# Tuning a nanobody against an AbiEii/AbiGii family toxin

The target is a bacterial nucleotidyl transferase of the AbiEii/AbiGii toxin family: MRHPDWEKVVSAAARLQRHFPDAVLVGGTAASLHSGHRFSRDADHVLTDLRERFDEVLADLESVAGWKTARIRPPVLILGSLDGIETGIRQLVRCQPLETVEMSCRGERVVVPSLAETLRIKAVLILKRNALRDHVDFAALASSLGHDGTVEAMSSFDSLYPQENGQSATQQLLAQLANPLPGDLGQEGTRIFRGLAEDLQEWSAVRDRCKSVAVALFDGLSGPETFTESPSGRKAAQETKRSTGDD

The starting binder was a 122-residue nanobody: QVQLVESGGGLVQAGGSLRLSCAASGLTVSDYHLGWFRQAPGKEREFVAAINIFGVTLYADSVKGRFTISRDNSKNTQYLQMNSLKPEDTAVYYCAASRYGISQDPKQWPYWGQGTQVTVSS

Predicted structure:
């Protein structure tokens, strides 16, 4: 079944990016462009410098034909619509730029985070807001990457998203994925999403994938290259101690 | 049983064009994310192009602007139009299909064709 609304969403995003070439299309639409697992109608974007140029960005947006401002939160958020497509512009909240790729639809070009970067963005959103849609999107993106690709994508997670008080974002994510309980999980489960892929139609399927990813991350990121004692698997430290004995 | 069968490869001079086809049976191309990969001798299989079920495309930087992926749902076939070919495009080209999305990692694609040779002479 075709979803012709994609042309409108991509077209609106491409128009926005022609006005703001440094804007990156993020959120559920970016995840869906990679994994095709659900329809998303929003064209949310991030800028690295919205905080510094909020008034100029807002004035520029309000001069764009087809733009309608709905709500603002200076200096970090502008919500509205472009050509009837819900569109937000947000301040990017990390220091490093996003890893991006360019996608095309019927001659319209749009810049989105890479598959790996979109996974990392959804991972940090699981930590920040614990929402059902982020779990759905994370599970789909992880399936597109596979377990090995997911482990590789997440190897930089702690350095990209340092947490207050020095806690590991990866360790927090592992705990949450091992027993996922989104705060907005209702009786409808995942059936509230439009065009959701058949293999994600039940919350239990999303939950089980999150748990499987947690195992893969635990196994793959607990490797021997960092050696101090840790609460999780550390065979290298045990091997070091037996060097004087003979079995 | 899913089958993907490539055709259209061959020998072409640098600057020339070829169109590769990949006919599918046992799956409906409109329900799948589709892709092309290539493998030169002694090298790993590398991503060339993909088109998702919505018609959104992604290209490797080395082929962007020269190659075009498309599909024809009525013929259950995907295509790779290759223009301005260079000797470094010489490789075996493989088509692929997946229900799980577009990945540049060949290990993430469950369905593959047997490959078709493209040779670009200088």
């Amino acid at each position: 079944m075709r979803h012709p609304d994609w042309e409108k969403v991509v077209s609106a995003a491409a128009r926005l990016q022609r006005h703001f070439p440094d804007a990156v299309l993020v959120g559920g639409t970016a995840a869906s462009l990679h994994s095709g697992h659900r329809f998303s109608r929003d064209a949310d974007h991030v800028l690295t410098d919205l905080r510094e140029r909020f008034d100029e960005v807002l004035a520029d947006l309000e001069s764009v034909a087809g733009w309608k401002t709905a709500r603002i939160r200076p200096p970090v958020l502008i919500l509205g619509s472009l050509d009837g497509i819900e569109t937000g512009i947000r301040q990017l909240v990390r220091c490093q730029p996003l890893e991006t790729v360019e996608m095309s639809c019927r001659g319209e070009r749009v810049v989105v985070p890479s598959l790996a970067e979109t996974l990392r963005i959804k991972a940090v959103l699981i930590l920040k807001r614990n929402a059902l849609r982020d779990h759905v999107d994370f599970a789909a993106l992880a399936s597109s990457l596979g377990h090995d690709g997911t482990v590789e994508a997440m190897s930089s997670f702690d350095s990209l998203y340092p947490q207050e008080n020095g806690q590991s974002a990866t360790q927090q994510l592992l705990a949450q994925l091992a027993n996922p309980l989104p705060g907005d999980l209702g009786q409808e489960g995942t059936r509230i999403f439009r065009g959701l892929a058949e293999d994600l139609q039940e919350w239990s399927a999303v939950r089980d994938r999150c748990k499987s990813v947690a195992v893969a991350l635990f196994d793959g990121l607990s490797g021997p290259e960092t050696f101090t004692e840790s609460p999780s698997g550390r065979k290298a430290a045990q091997e070091t101690k037996r060097s004087t004995g003979d079995d | 049983q899913v089958q993907l069968v490539e055709s259209g490869g061959g020998l072409v001079q640098a600057g020339g064009s070829l169109r590769l086809s990949c006919a599918a049976s046992g799956l409906t191309v409109s329900d799948y994310h589709l892709g092309w990969f290539r493998q030169a001798p002694g090298k790993e299989r590398e991503f060339v192009a993909a088109i998702n079920i919505f018609g959104v495309t992604l290209y490797a930087d080395s082929v962007k602007g020269r190659f075009t992926i498309s599909r024809d749902n009525s013929k259950n076939t995907q295509y790779l139009q290759m223009n301005s070919l260079k000797p470094e495009d010489t490789a075996v080209y493989y088509c692929a299909a997946s229900r799980y999305g577009i990945s540049q990692d060949p290990k993430q694609w469950p369905y593959w064709g047997q490959g078709t040779q493209v040779t670009v002479s200088s």

Residues are numbered sequentially along each chain, without an antibody numbering scheme. All structures and effects here came from computation, and none from experiment.

The starting site centred on target residues L33 to G36, where a helix runs into a loop. The binder's H33, N52 and I102 hydrogen-bonded to the backbone there. CDR2 also reached the target's M103–C105 strand, while CDR3 met its S143–G146 segment. Each variant was built on the best design so far, called the parent, and compared with it.

## N52F, I53S and Y100T

Changing N to F at position 52, I to S at 53 and Y to T at 100 sent predicted binding sharply down. No reliable pose emerged. In the parent, N52 had bonded to the backbone of target L33, I53 had grazed G36, and Y100 had packed on S143. Phenylalanine cannot supply that hydrogen bond, but any of the three could be responsible.

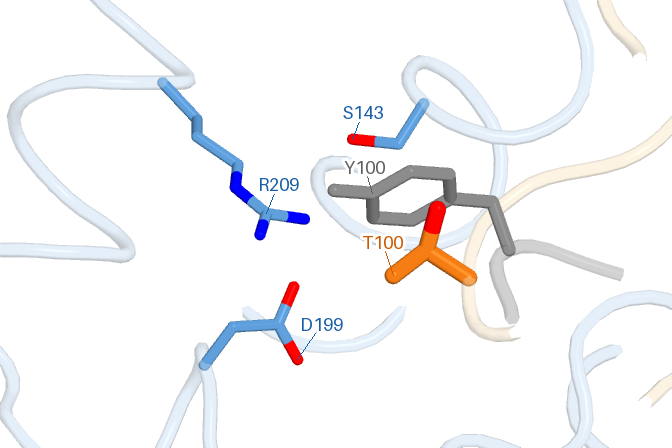
Y to T at position 100, overlaid on the parent's pose near target S143, D199 and R209, with the old side chain gray, the new one orange and target residues blue. In every panel, a dashed line is a polar contact in that particular model; only those that persist from model to model count as bonds in the text.

## I53P

I to P at position 53, in CDR2, was a predicted loss for binding. A faint contact with target G36 gave way to one with M1, and the binder's H33 and L58 gained some packing. These contacts don't explain the decline, though proline may have constrained the loop unhelpfully.

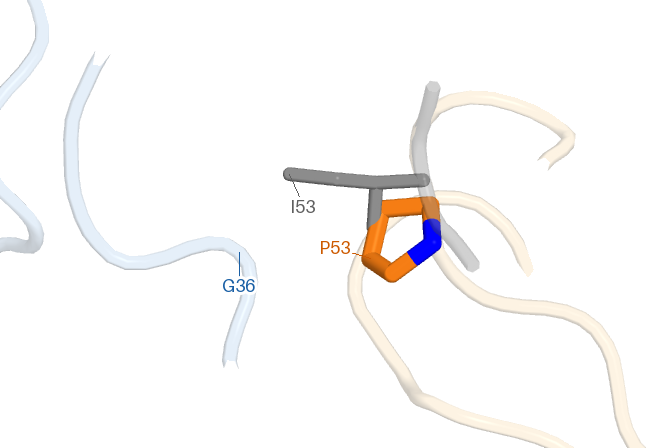
I to P at position 53, beside target G36.

## I102A

In silico, affinity fell far below the parent's with I to A at position 102. This CDR3 residue had shared a backbone-to-backbone hydrogen bond with target H34, and the variant could not be placed confidently. Alanine keeps the same backbone groups, so isoleucine's bulk may have been holding the loop in position.

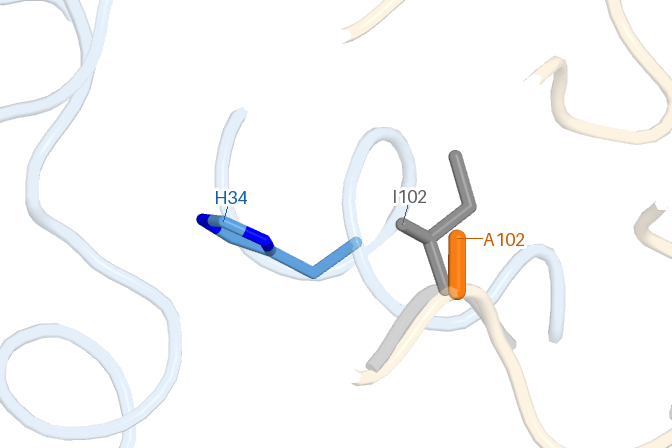
I to A at position 102, beside target H34.

## Q104R

Versus the parent, the variant with Q to R at position 104 was predicted to be a much weaker binder. It had no dependable pose. The glutamine had only brushed target V101, which explains little, but arginine's length or charge may have been hard to accommodate.

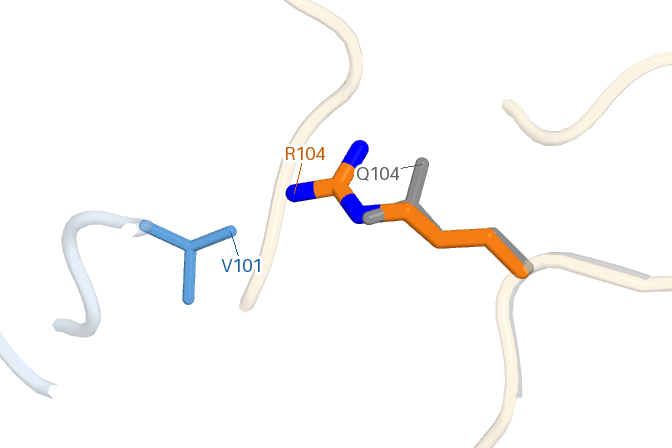
Q to R at position 104, overlaid on the parent's pose near target V101.

## N52S

With N to S at position 52 alone, modelled binding dropped steeply. Asparagine's hydrogen bond to the target L33 backbone became a mere brush with L33 and H34. The pose shifted, and although the binder's I102 gained backbone bonds, its H33 lost the bond to S35 and CDR2 loosened from the target strand. Serine was probably too short to stand in for the amide.

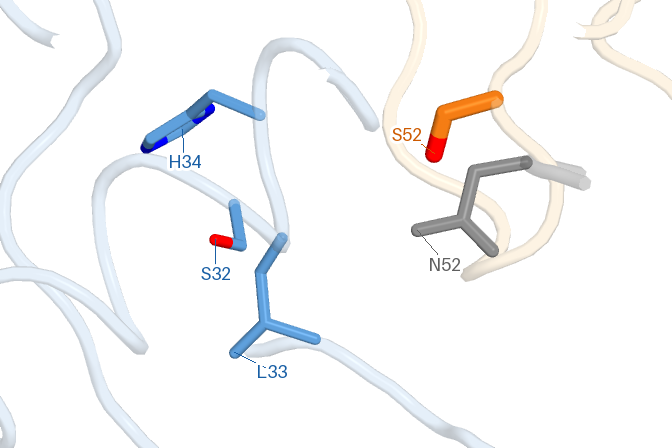
N to S at position 52, near target S32, L33 and H34.

## I53H, F54S and S103L

Together, I to H at position 53, F to S at 54 and S to L at 103 were a large predicted loss, leaving no credible pose. F54 had packed against target H3, W6 and G36, while the other two had touched the target only lightly. Losing the aromatic ring is a plausible cause, though it was not isolated.

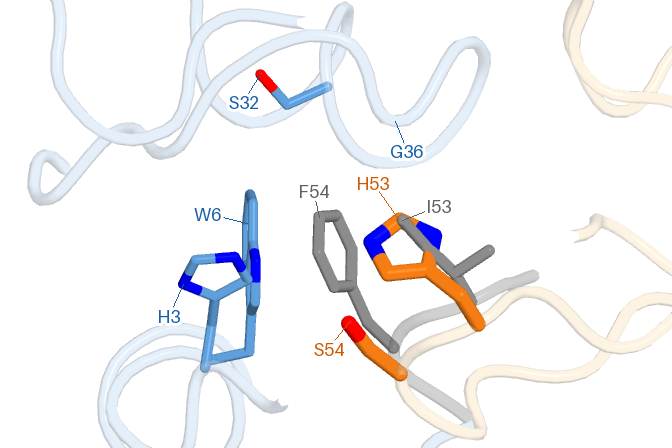
F to S at position 54 and I to H at 53, overlaid on the parent's pose near target H3, W6, S32 and G36.

## F54V, V56N and I102N

Computed affinity declined drastically with F to V at position 54, V to N at 56 and I to N at 102. The pose was left uncertain. V56 had rested on target L33, M103 and C105, a greasy patch likely to suit asparagine poorly, but the variant also shrank the F54 side chain and made position 102 polar.

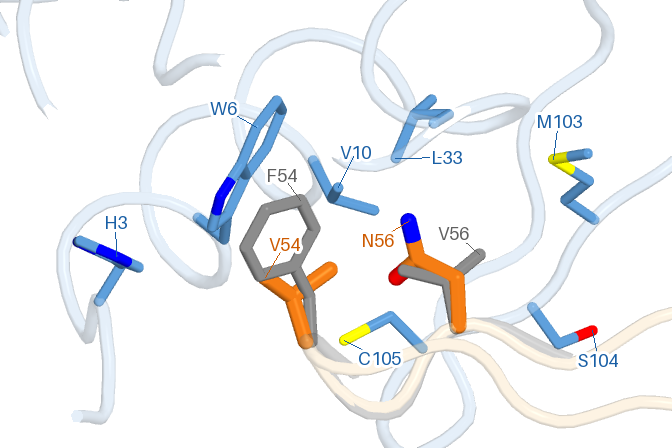
V to N at position 56 and F to V at 54, overlaid on the parent's pose near target W6, L33, M103 and C105.

## L58I

Against the parent, L to I at position 58 probably made a weaker binder. Both of these CDR2 side chains packed on target V101, so the contacts offer no explanation. Branching nearer the backbone may simply have fitted less well.

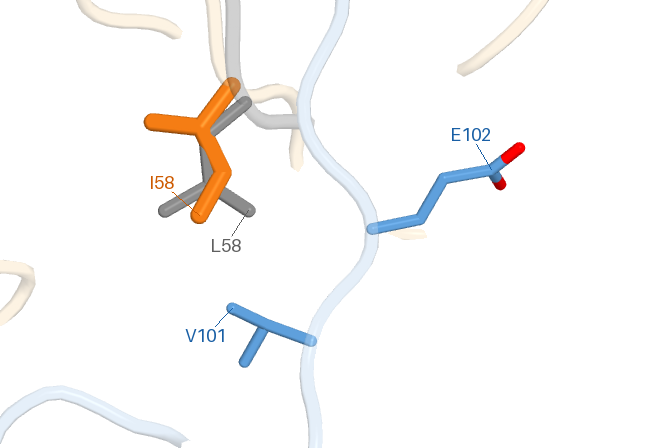
L to I at position 58, near target V101 and E102.

## R99K

When R was changed to K at position 99, predicted binding went up. Neither side chain kept a steady contact with the target, so the interface does not account for this conservative CDR3 substitution's effect. The variant became the parent.

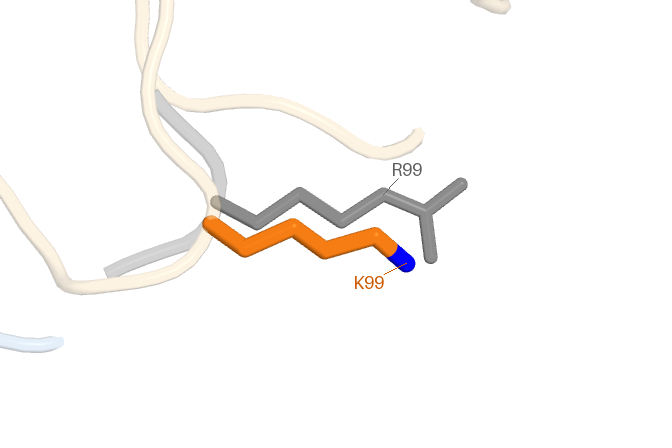
R to K at position 99, with no target residue close enough to draw.

## N52T, F54L and Q104E

N to T at position 52, F to L at 54 and Q to E at 104 amounted to a heavy loss in modelled binding. No trustworthy pose was found. The variant gave up both the amide bonded to target L33 and the ring lying on W6, S32 and G36, and added a negative charge near V101. These effects cannot be separated.

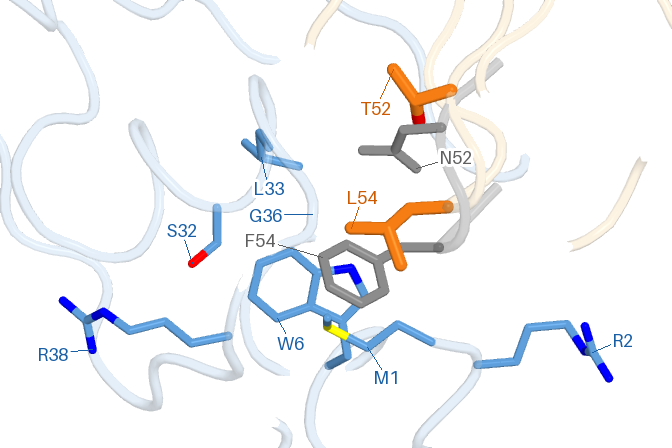
F to L at position 54 and N to T at 52, near target W6, S32, L33 and G36.

## Q108F

In silico, Q to F at position 108 left affinity far below the parent's. This CDR3 glutamine had hydrogen-bonded to the backbone of target L145 and G146. Phenylalanine packed on D199 instead, in a different pose, suggesting that the polar contacts had helped orient the binder.

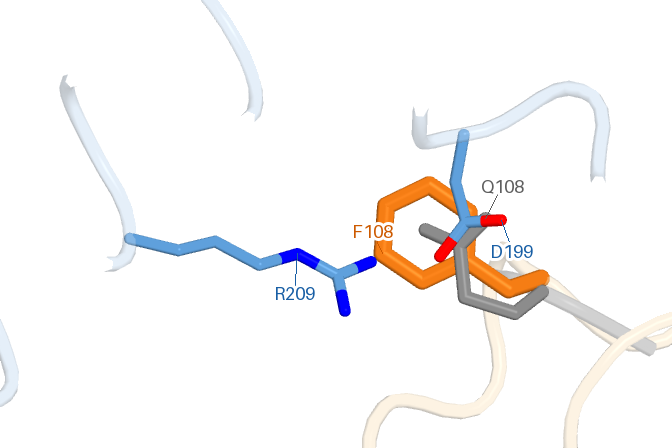
Q to F at position 108, with the parent overlaid on the new pose near target D199 and R209.

## G101M

The variant with G to M at position 101 was probably a weaker binder than its parent. Glycine had skimmed target H34, S35 and S144, whereas methionine packed on A140, S143 and L200. The pose moved, giving the binder's H33 and N52 new backbone partners but costing T57 its bonds to target S104 and V56 its contact with C105. Apparently the gains did not cover the losses.

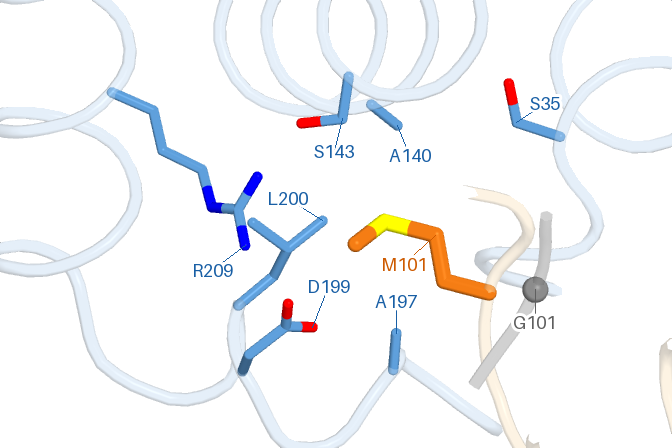
G to M at position 101, with the parent overlaid on the new pose near target A140, S143 and L200.

## D31S

Changing D to S at position 31 left predicted binding about where it was. Neither residue held a steady target contact, so this CDR1 charge seemed to matter little. The parent was retained.

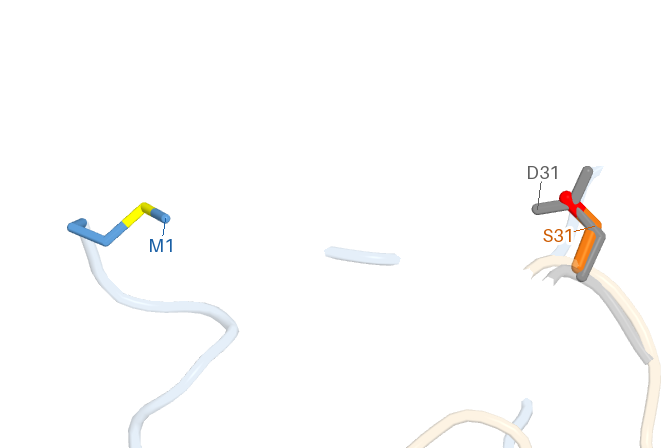
D to S at position 31, near target M1.

## T57S

T to S at position 57 was a predicted gain for binding. Serine kept both kinds of hydrogen bond that threonine had made to the backbone of target S104, so the contacts don't reveal why dropping a methyl group helped. It was carried forward alongside K99.

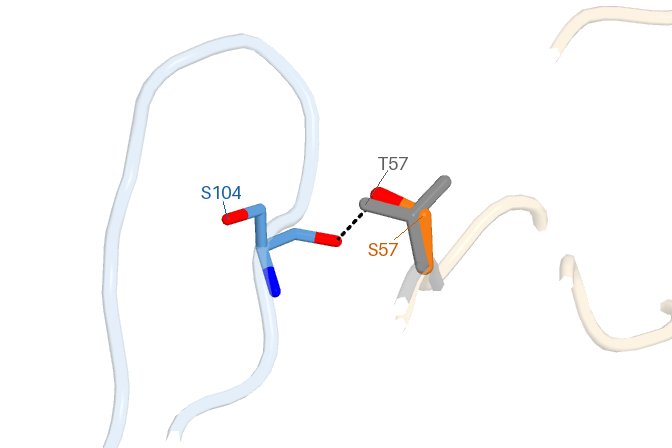
T to S at position 57, beside target S104.

## N52S, V56N and S57F

Modelled affinity plunged with N to S at position 52, V to N at 56 and S to F at 57. The variant had no convincing pose. It altered CDR2's contacts with both target L33 and the M103–C105 strand, and serine at 52 had already been very costly by itself.

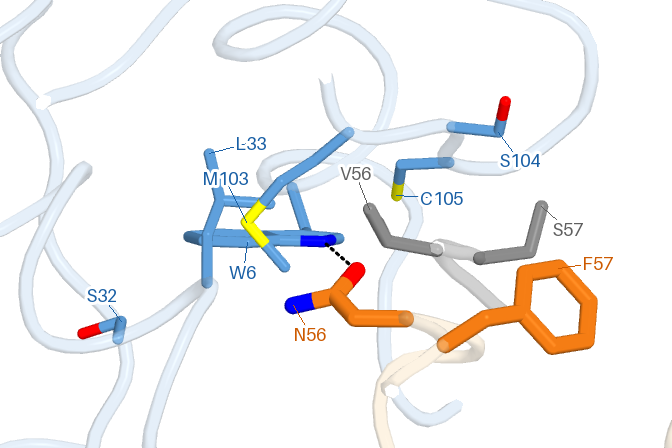
V to N at position 56 and S to F at 57, near target L33, M103, S104 and C105.

## S30R

Versus the parent, S to R at position 30 probably gave an equally good binder. In CDR1, serine had grazed target R2, while arginine packed on M1. That contact at the tip of the target chain seemed to add little, and the parent stayed.

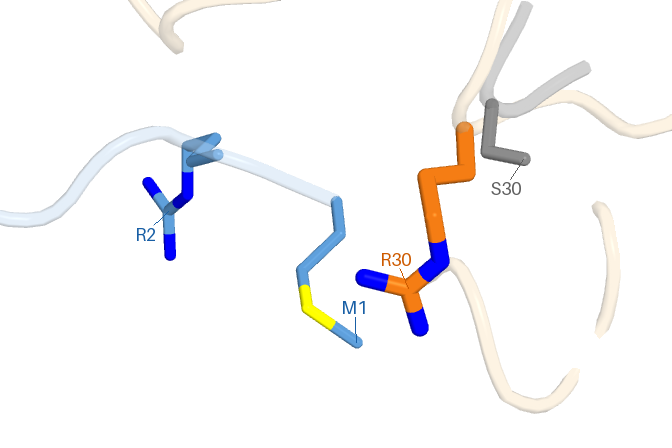
S to R at position 30, near target M1 and R2.

## S30R, Y100N and G101Y

Combining S to R at position 30, Y to N at 100 and G to Y at 101 raised predicted binding, and the variant became the parent. Position 100 left target S143 and S144, with asparagine packing on A197 and D199 and bonding to the backbone of E198 and D199. Y101 packed among target S35, H37, S143, A197, D199 and L200, and hydrogen-bonded to D199 and R209. R30 made no steady contact.

The pose shifted. The binder's H33 switched its bond from target S35 to G36, I53 moved onto F39, and S57 lost its backbone pairing with S104. Unlike methionine, tyrosine at 101 offered hydrogen bonds as well as bulk, which may have helped repay the move. Since R30 alone had been neutral, the CDR3 pair is the likelier source of the gain, but neither substitution was tested singly.

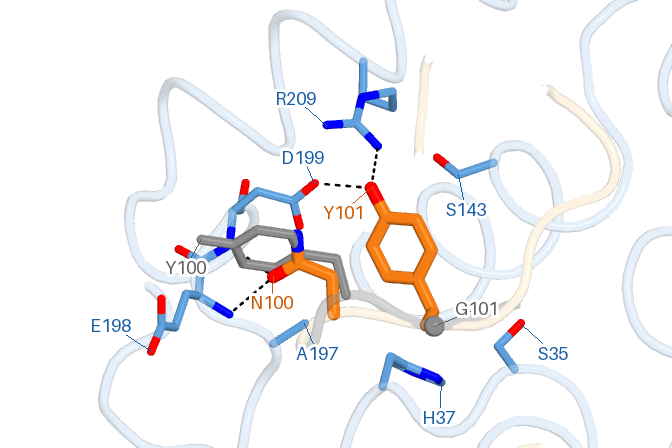
G to Y at position 101 and Y to N at 100, with the previous parent overlaid on the new pose near target S35, H37, S143, A197, E198, D199 and R209.

## The best design

That last variant was the best overall, with a confidently modelled interface and far better predicted binding than the start. It carried R30, S57, K99, N100 and Y101.

Its sequence: QVQLVESGGGLVQAGGSLRLSCAASGLTVRDYHLGWFRQAPGKEREFVAAINIFGVSLYADSVKGRFTISRDNSKNTQYLQMNSLKPEDTAVYYCAASKNYISQDPKQWPYWGQGTQVTVSS

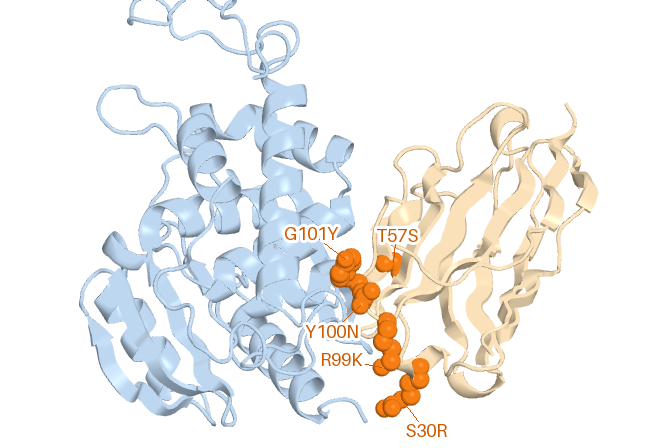
The final complex, with the target pale blue, the binder pale orange and side chains that differ from the start as orange spheres.

## What this target wants

The predictions favor a binder that hydrogen-bonds to exposed target backbone and packs around those bonds. In CDR2, that means asparagine at 52 for target L33 and H34, and leucine over isoleucine at 58. An aromatic at 54 against target W6 and F39, and a small hydrophobe at 56 against L33, M103 and C105, also look suitable, although both were only changed in combinations.

In CDR3, the models favor isoleucine at 102, whose backbone finally bonded to target S35 and S144, and the N100–Y101 pair reaching the target's A197–L200 loop and R209. They prefer serine at 57 and lysine at 99 for reasons the contacts leave open, even though K99 ended up near the like-charged target R2. Positions 30 and 31 appear tolerant.

They argue against shortening the side chains at 52 or 102, and against proline at 53, methionine at 101, arginine at 104 or phenylalanine at 108. Where the binder shifted, new contacts were not always enough, so each should be weighed against what is lost elsewhere.